Recognition of a TonB C-terminal domain by a nanobody

The surface this nanobody covers is made of one face of a helix, the edge of a neighbouring strand and an adjoining loop. It belongs to a TonB C-terminal domain-containing protein from Betaproteobacteria, and it mixes nonpolar side chains with histidines and arginines. All structures and outcomes here are computed rather than measured, each effect coming from a comparison of predicted interfaces.

Target sequence: MACLTVALALVGCSGPAPVSAPPAPAAPRPGASSAPPSSLGVAPAPALRSQQALERYAAQRLAEQNADRVYLGKPPDILLAVPVLRVDLHADGTVRRITVLREPRQAKDTVQLAIAAVHRGAPYGDLSRMPEPRMFVETFLFDEARRFKPRGLQ

Starting nanobody: QVQLQESGGGLVQAGGSLRLSCTASGRTSSIKSMGWFRQAPGKDREFVAAILFGVSIKDNAGSVKGRFTISRDNAKNTVYLQMNSLKPEDTAVYYCAADTGYSLRYPEDYDYWGQGTQVTVSS

The two are predicted to dock like this:
């Protein structure tokens, strides 16, 4: 009966255990979220609440943040390479981990191009309202010029 | 399966330079990124710099941008942190970390850690 466990509320979730040291230090300090950002605003990341919303937004971010490396329109009949990546995300939409699900048989440097593109696209929205796992899979349709179209834009 | 060994720490005057090295051994073919983190007494471990293997992506914490440069010797599974224009607030234990999943900024995403090397910057 330990309602006396005031600590109950504290014990239940009071451990900001994230302060424990190596290898897993505490979560990033939230104090850096100063209330007023610069008035020349960067639009806040949209709050995404579903897997479908994340997949759509991630494809848009990839295209926007890699505009000089993306083609739009119909993919060529013969693609140079088609790497597939799984991208796991933190709640703030930053990249947690990238896993190569498919390495192409040729032009294997396109895997590295796709990985770089994923990092350029981050963050992928505010995902704090989505349940784990927070992730998307993207297929990169590379042409002979080593530009890609995310399959999610088709 | 992967061991990391840092070297190059020490005492230096403010405005000076040091180069840290981190060499990976063991199953190094699985490593996809390496990074540097630091921890000053009484503070949380913080990101310093990271490099992705095989791509042209490097990242630095804002507090060290322009002063610290991460680089890699592809032949030797070794990354370096060149630290220039050192300030007393750079004093910390510097840790090397390695990851198999192309992670960058977050220490909880790294699978392997070195023991750390002390850097002390005197006024």

At the start, the binder's CDR2 loop lies against the target helix at Q112, A116 and H119. CDR3 follows the target strand from R96 to I98 and reaches both the helix and the loop around H90. Each candidate carries binder mutations made on the incumbent, the best design so far. Numbering is sequential along each chain and follows no antibody scheme.

The first candidate is L104N/E108V. In CDR3, L104 rests on target H119, while E108 only grazes target P28 and H90. This design is expected to be a much weaker binder and is dropped. It has no reliable pose, so the loss of nonpolar contact with H119 is only a possible cause.

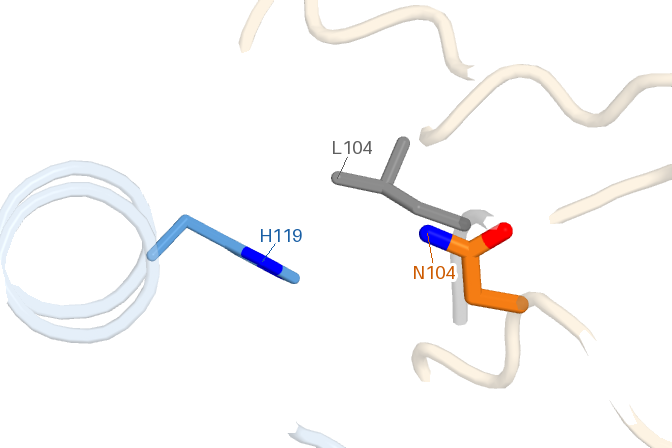
L104N near target H119, with the old side chain gray, the new one orange and the target residue blue. These views use one predicted model apiece and draw its polar contacts as dashes; a bond that most other predictions lack is treated as absent in the text.

S103K replaces a CDR3 serine that hydrogen-bonds to the backbone of target R96. A much weaker binder is expected, and the starting design stays. No dependable pose emerges, but lysine is probably too long to keep that bond, and it brings positive charge toward target R96 and R97.

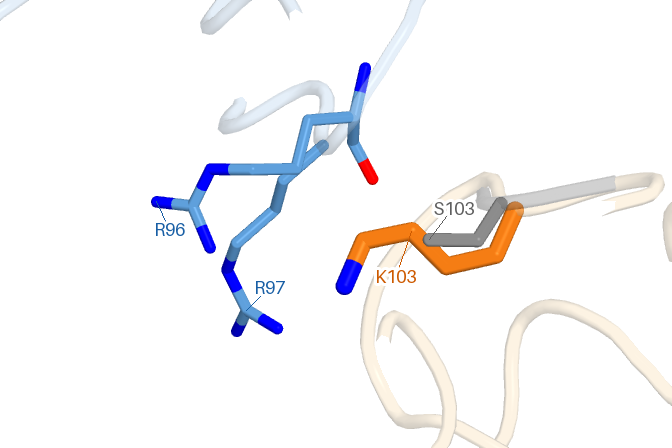
S103K laid onto the earlier pose, beside target R96 and R97.

V55S/I57Y changes CDR2, where V55 touches target Q112 and A116, and I57 touches A116. The candidate is expected to be a much stronger binder and becomes the incumbent. Y57 spans target A116, H119 and R120, while S55 hardly meets the helix. The pose shifts, bringing binder L52 onto target I115. Binder D99 and T100 lose their polar links to target R97, and binder Y106 its hydrogen bond to target T94. Broader coverage of the helix by the ring plausibly outweighs these losses, though neither mutation is tested alone.

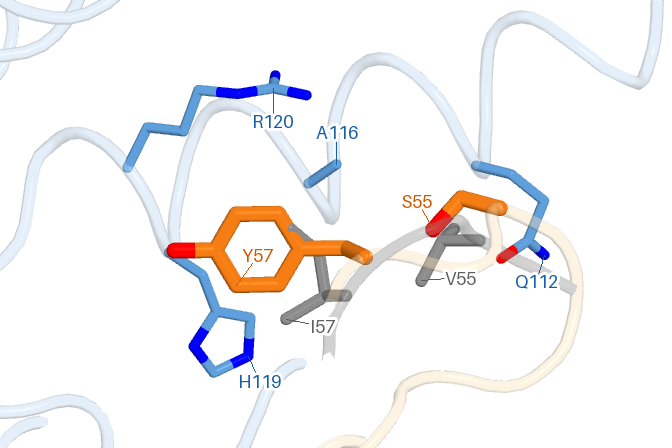
V55S/I57Y with target Q112, A116, H119 and R120.

S55Q/Y57F/G101A alters those same CDR2 positions along the helix, plus G101, whose backbone bonds to that of target I98. The result is expected to be a weaker binder and is set aside. F57 keeps the tyrosine's partners, Q55 meets target Q112, and A101 retains the backbone bond while touching target R97. However, the pose moves and binder L52 leaves target I115, which may account for the decline.

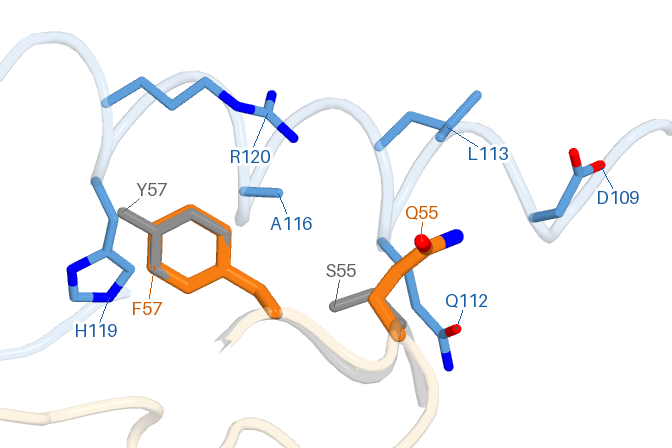
S55Q and Y57F in the new pose, with target residues including Q112, A116, H119 and R120.

Y57R exchanges the ring lying across target A116, H119 and R120 for a flexible cation. This is expected to give a much weaker binder, so tyrosine stays. Arginine still reaches A116 and H119 but sits close to R120, suggesting charge repulsion. In the shifted pose, binder T100 and Y102 gain hydrogen bonds, while binder L52 loses target I115.

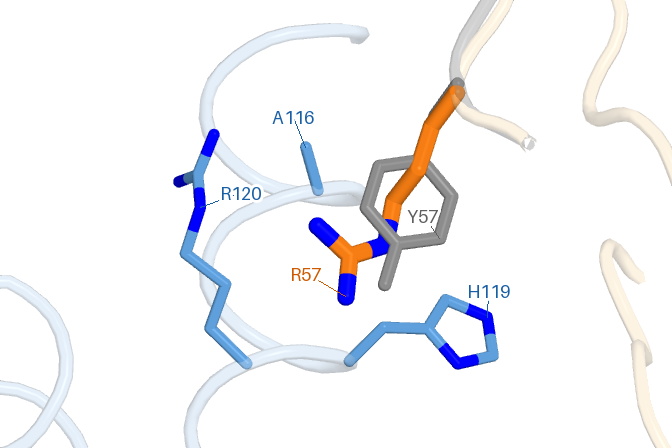
Y57R in the new pose, with target A116, H119 and R120.

Y57W/L104M/Y106F changes the same tyrosine, the leucine on target H119, and Y106, which lies on target H90 and T94 and hydrogen-bonds to target D92. The expectation is a much weaker binder, and the incumbent holds. M104 keeps its contact, but W57 misses H119, F106 cannot bond to D92, and binder L52 slips off target I115. Binder T100 regains its bond to target R97. A poorer fit on the helix is one possible explanation.

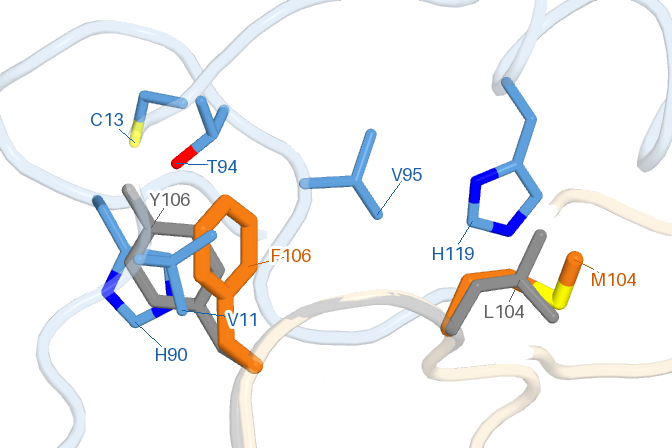
L104M and Y106F in the new pose, with target residues including H90, T94 and H119.

In Y57L/D109E, the tyrosine on the helix turns aliphatic, and D109, which hydrogen-bonds to target H90 and leans on target R96, grows longer. This candidate is also expected to be a much weaker binder and is discarded. Without a trustworthy pose, reduced helix coverage cannot be told apart from a misplaced carboxylate.

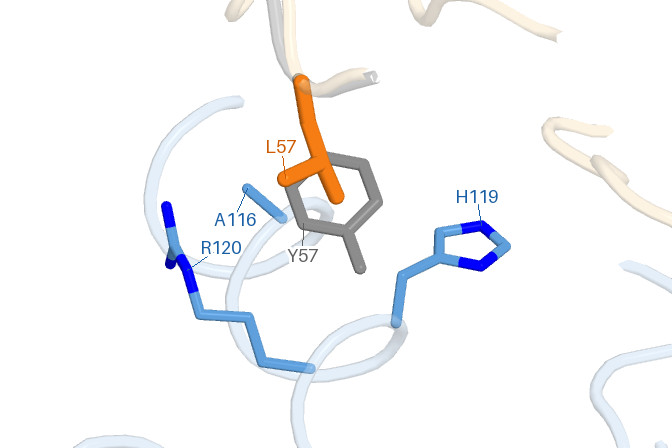
Y57L laid onto the earlier pose, with target A116, H119 and R120.

Y57G/E108T removes the side chain covering target A116, H119 and R120 and replaces a glutamate that brushes target H90. A much weaker binder is expected, and neither mutation is kept. The pose is uncertain, though glycine would presumably leave that stretch of helix bare.

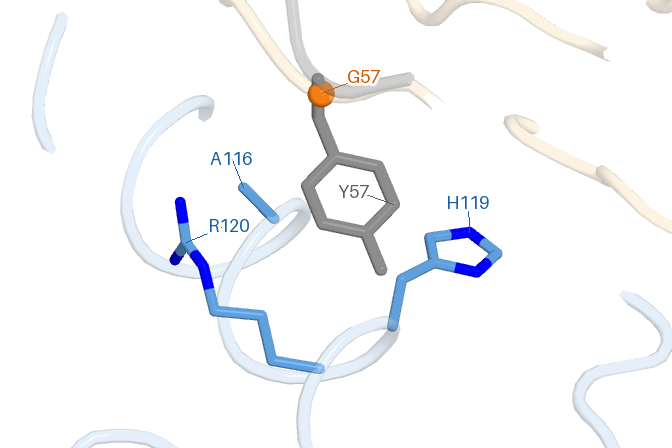
Y57G laid onto the earlier pose, with target A116, H119 and R120.

S103Q puts a longer, neutral side chain in place of the serine bonded to the backbone of target R96. It is expected to be a much weaker binder, and serine remains. Glutamine bonds to the backbone of both target V95 and R96, yet the pose shifts and binder Y106 lifts off target T94. Taken with S103K, this suggests that length matters here even without charge.

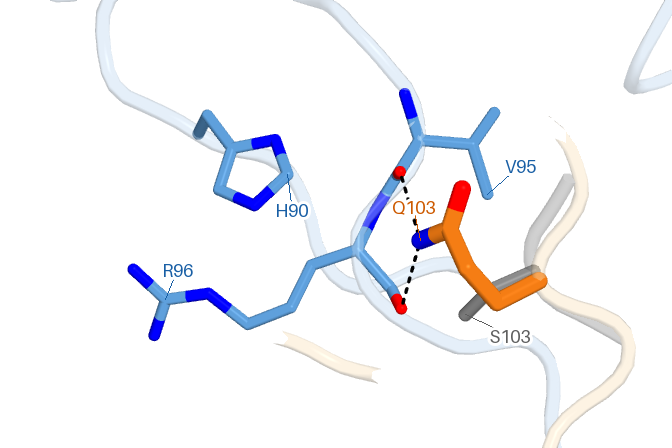
S103Q in the new pose, with target H90, V95 and R96.

Y106F alone deletes the hydroxyl that bonds to target D92 from the ring resting on target H90 and T94. The candidate is expected to be about as strong a binder as the incumbent, which is retained. F106 keeps only the T94 contact. The D92 bond therefore seems dispensable, and the earlier Y57W/L104M/Y106F result more likely stems from its other mutations.

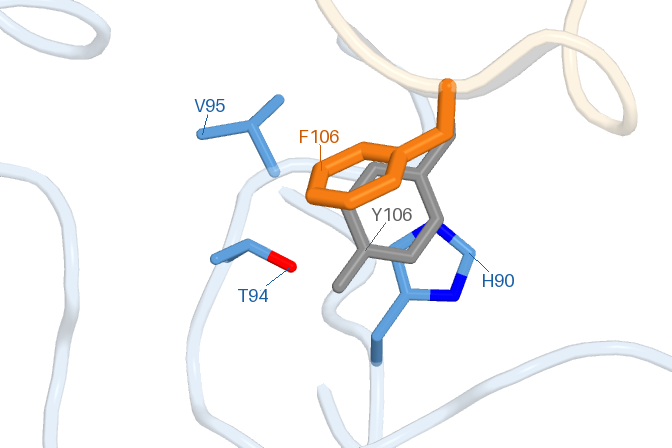
Y106F in the new pose, with target H90, T94 and V95.

Y102S/D109N shrinks a ring that sits on target I98 and I115, at a position whose backbone bonds to target H119, and neutralizes the aspartate beside target H90 and R96. The pair is expected to make a much weaker binder and is rejected. No pose is well defined. Losing either the nonpolar bridge between strand and helix or the negative charge near R96 could be responsible.

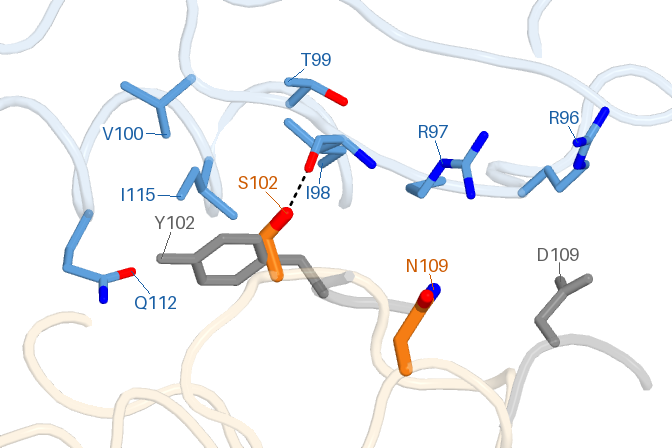
Y102S/D109N with target residues including R96, I98 and I115.

S103I/Y106F/D109E alters CDR3 side chains that hydrogen-bond to target R96, D92 and H90, respectively. Expected to be a much weaker binder, it leaves the incumbent in place and yields no reliable pose. Since Y106F alone changes little, suspicion falls on the isoleucine, which has no hydroxyl to offer the strand, or on the longer acid.

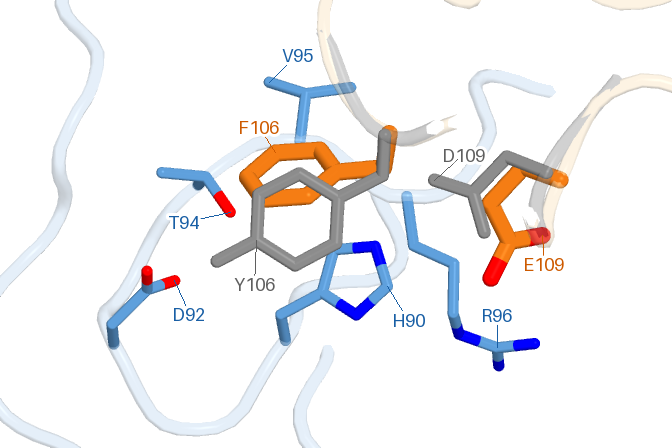
Y106F and D109E laid onto the earlier pose, with target residues including H90, D92, T94 and R96.

F53L changes a CDR2 residue that only skims target Q112. This candidate is expected to be a stronger binder and takes over as incumbent. The pose shifts, but L53 makes no lasting contact with the target, so its contacts do not explain the gain.

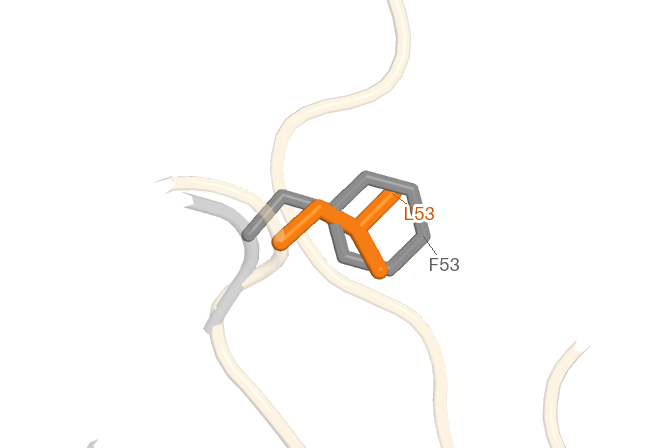
F53L, with no target residue close enough to be drawn.

G101A/D109N adds a methyl group where the binder's backbone pairs with target I98, and removes the charge next to target H90 and R96. A much weaker binder is expected, and both mutations are dropped. There is no dependable pose to inspect. Each mutation has appeared in an unfavorable combination before, so either or both may be at fault.

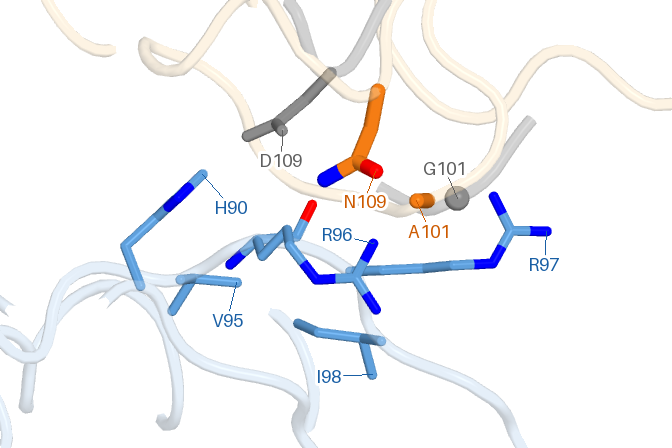
G101A/D109N laid onto the earlier pose, with target residues including H90, R96, R97 and I98.

S29F/S56G/Y106H replaces serines in CDR1 and CDR2 that have no persistent target contact, along with Y106, which in this incumbent lies on target H90 and T94 and bonds to target D92 and T94. The design is expected to be a stronger binder and becomes the incumbent. H106 keeps all of these contacts except the D92 bond, and binder E108 settles against target H90 as the pose shifts. The smaller ring may fit the target loop better, or the serine replacements may act through CDR shape.

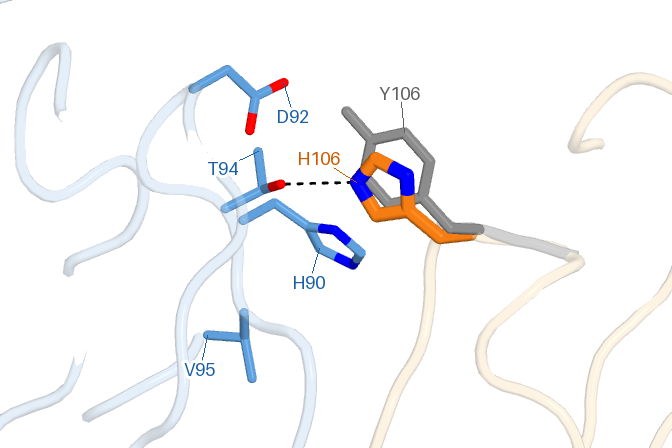
Y106H in the new pose, with target H90, D92, T94 and V95.

The best design overall thus carries S29F/F53L/V55S/S56G/I57Y/Y106H. Its interface is predicted with confidence, and it is expected to be a much stronger binder than the starting nanobody.

Final sequence: QVQLQESGGGLVQAGGSLRLSCTASGRTFSIKSMGWFRQAPGKDREFVAAILLGSGYKDNAGSVKGRFTISRDNAKNTVYLQMNSLKPEDTAVYYCAADTGYSLRHPEDYDYWGQGTQVTVSS

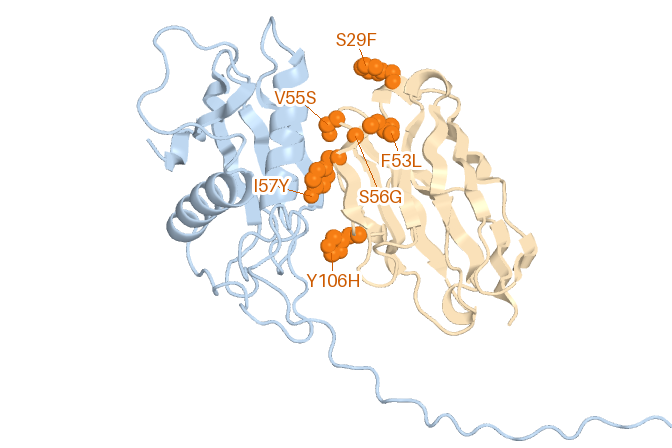
The final complex, with the target pale blue, the binder pale orange and side chains that differ from the start as orange spheres.

On the target helix, the predictions favor tyrosine at binder position 57, covering A116, H119 and R120, accompanied by a small serine at 55 and leucines at 52 and 104. Along the target strand, they favor keeping binder G101 for backbone pairing, Y102 for nonpolar packing, S103 for a short hydrogen-bonding side chain and D109 for an acid beside target H90 and R96, although of these only S103 is tested alone. Binder position 106 accepts several rings and appears not to need target D92, and leucine is preferred to phenylalanine at 53, just outside the interface. The predictions argue against positive charge near target R120, longer side chains at binder position 103, and added hydrogen bonds that come at the expense of existing packing.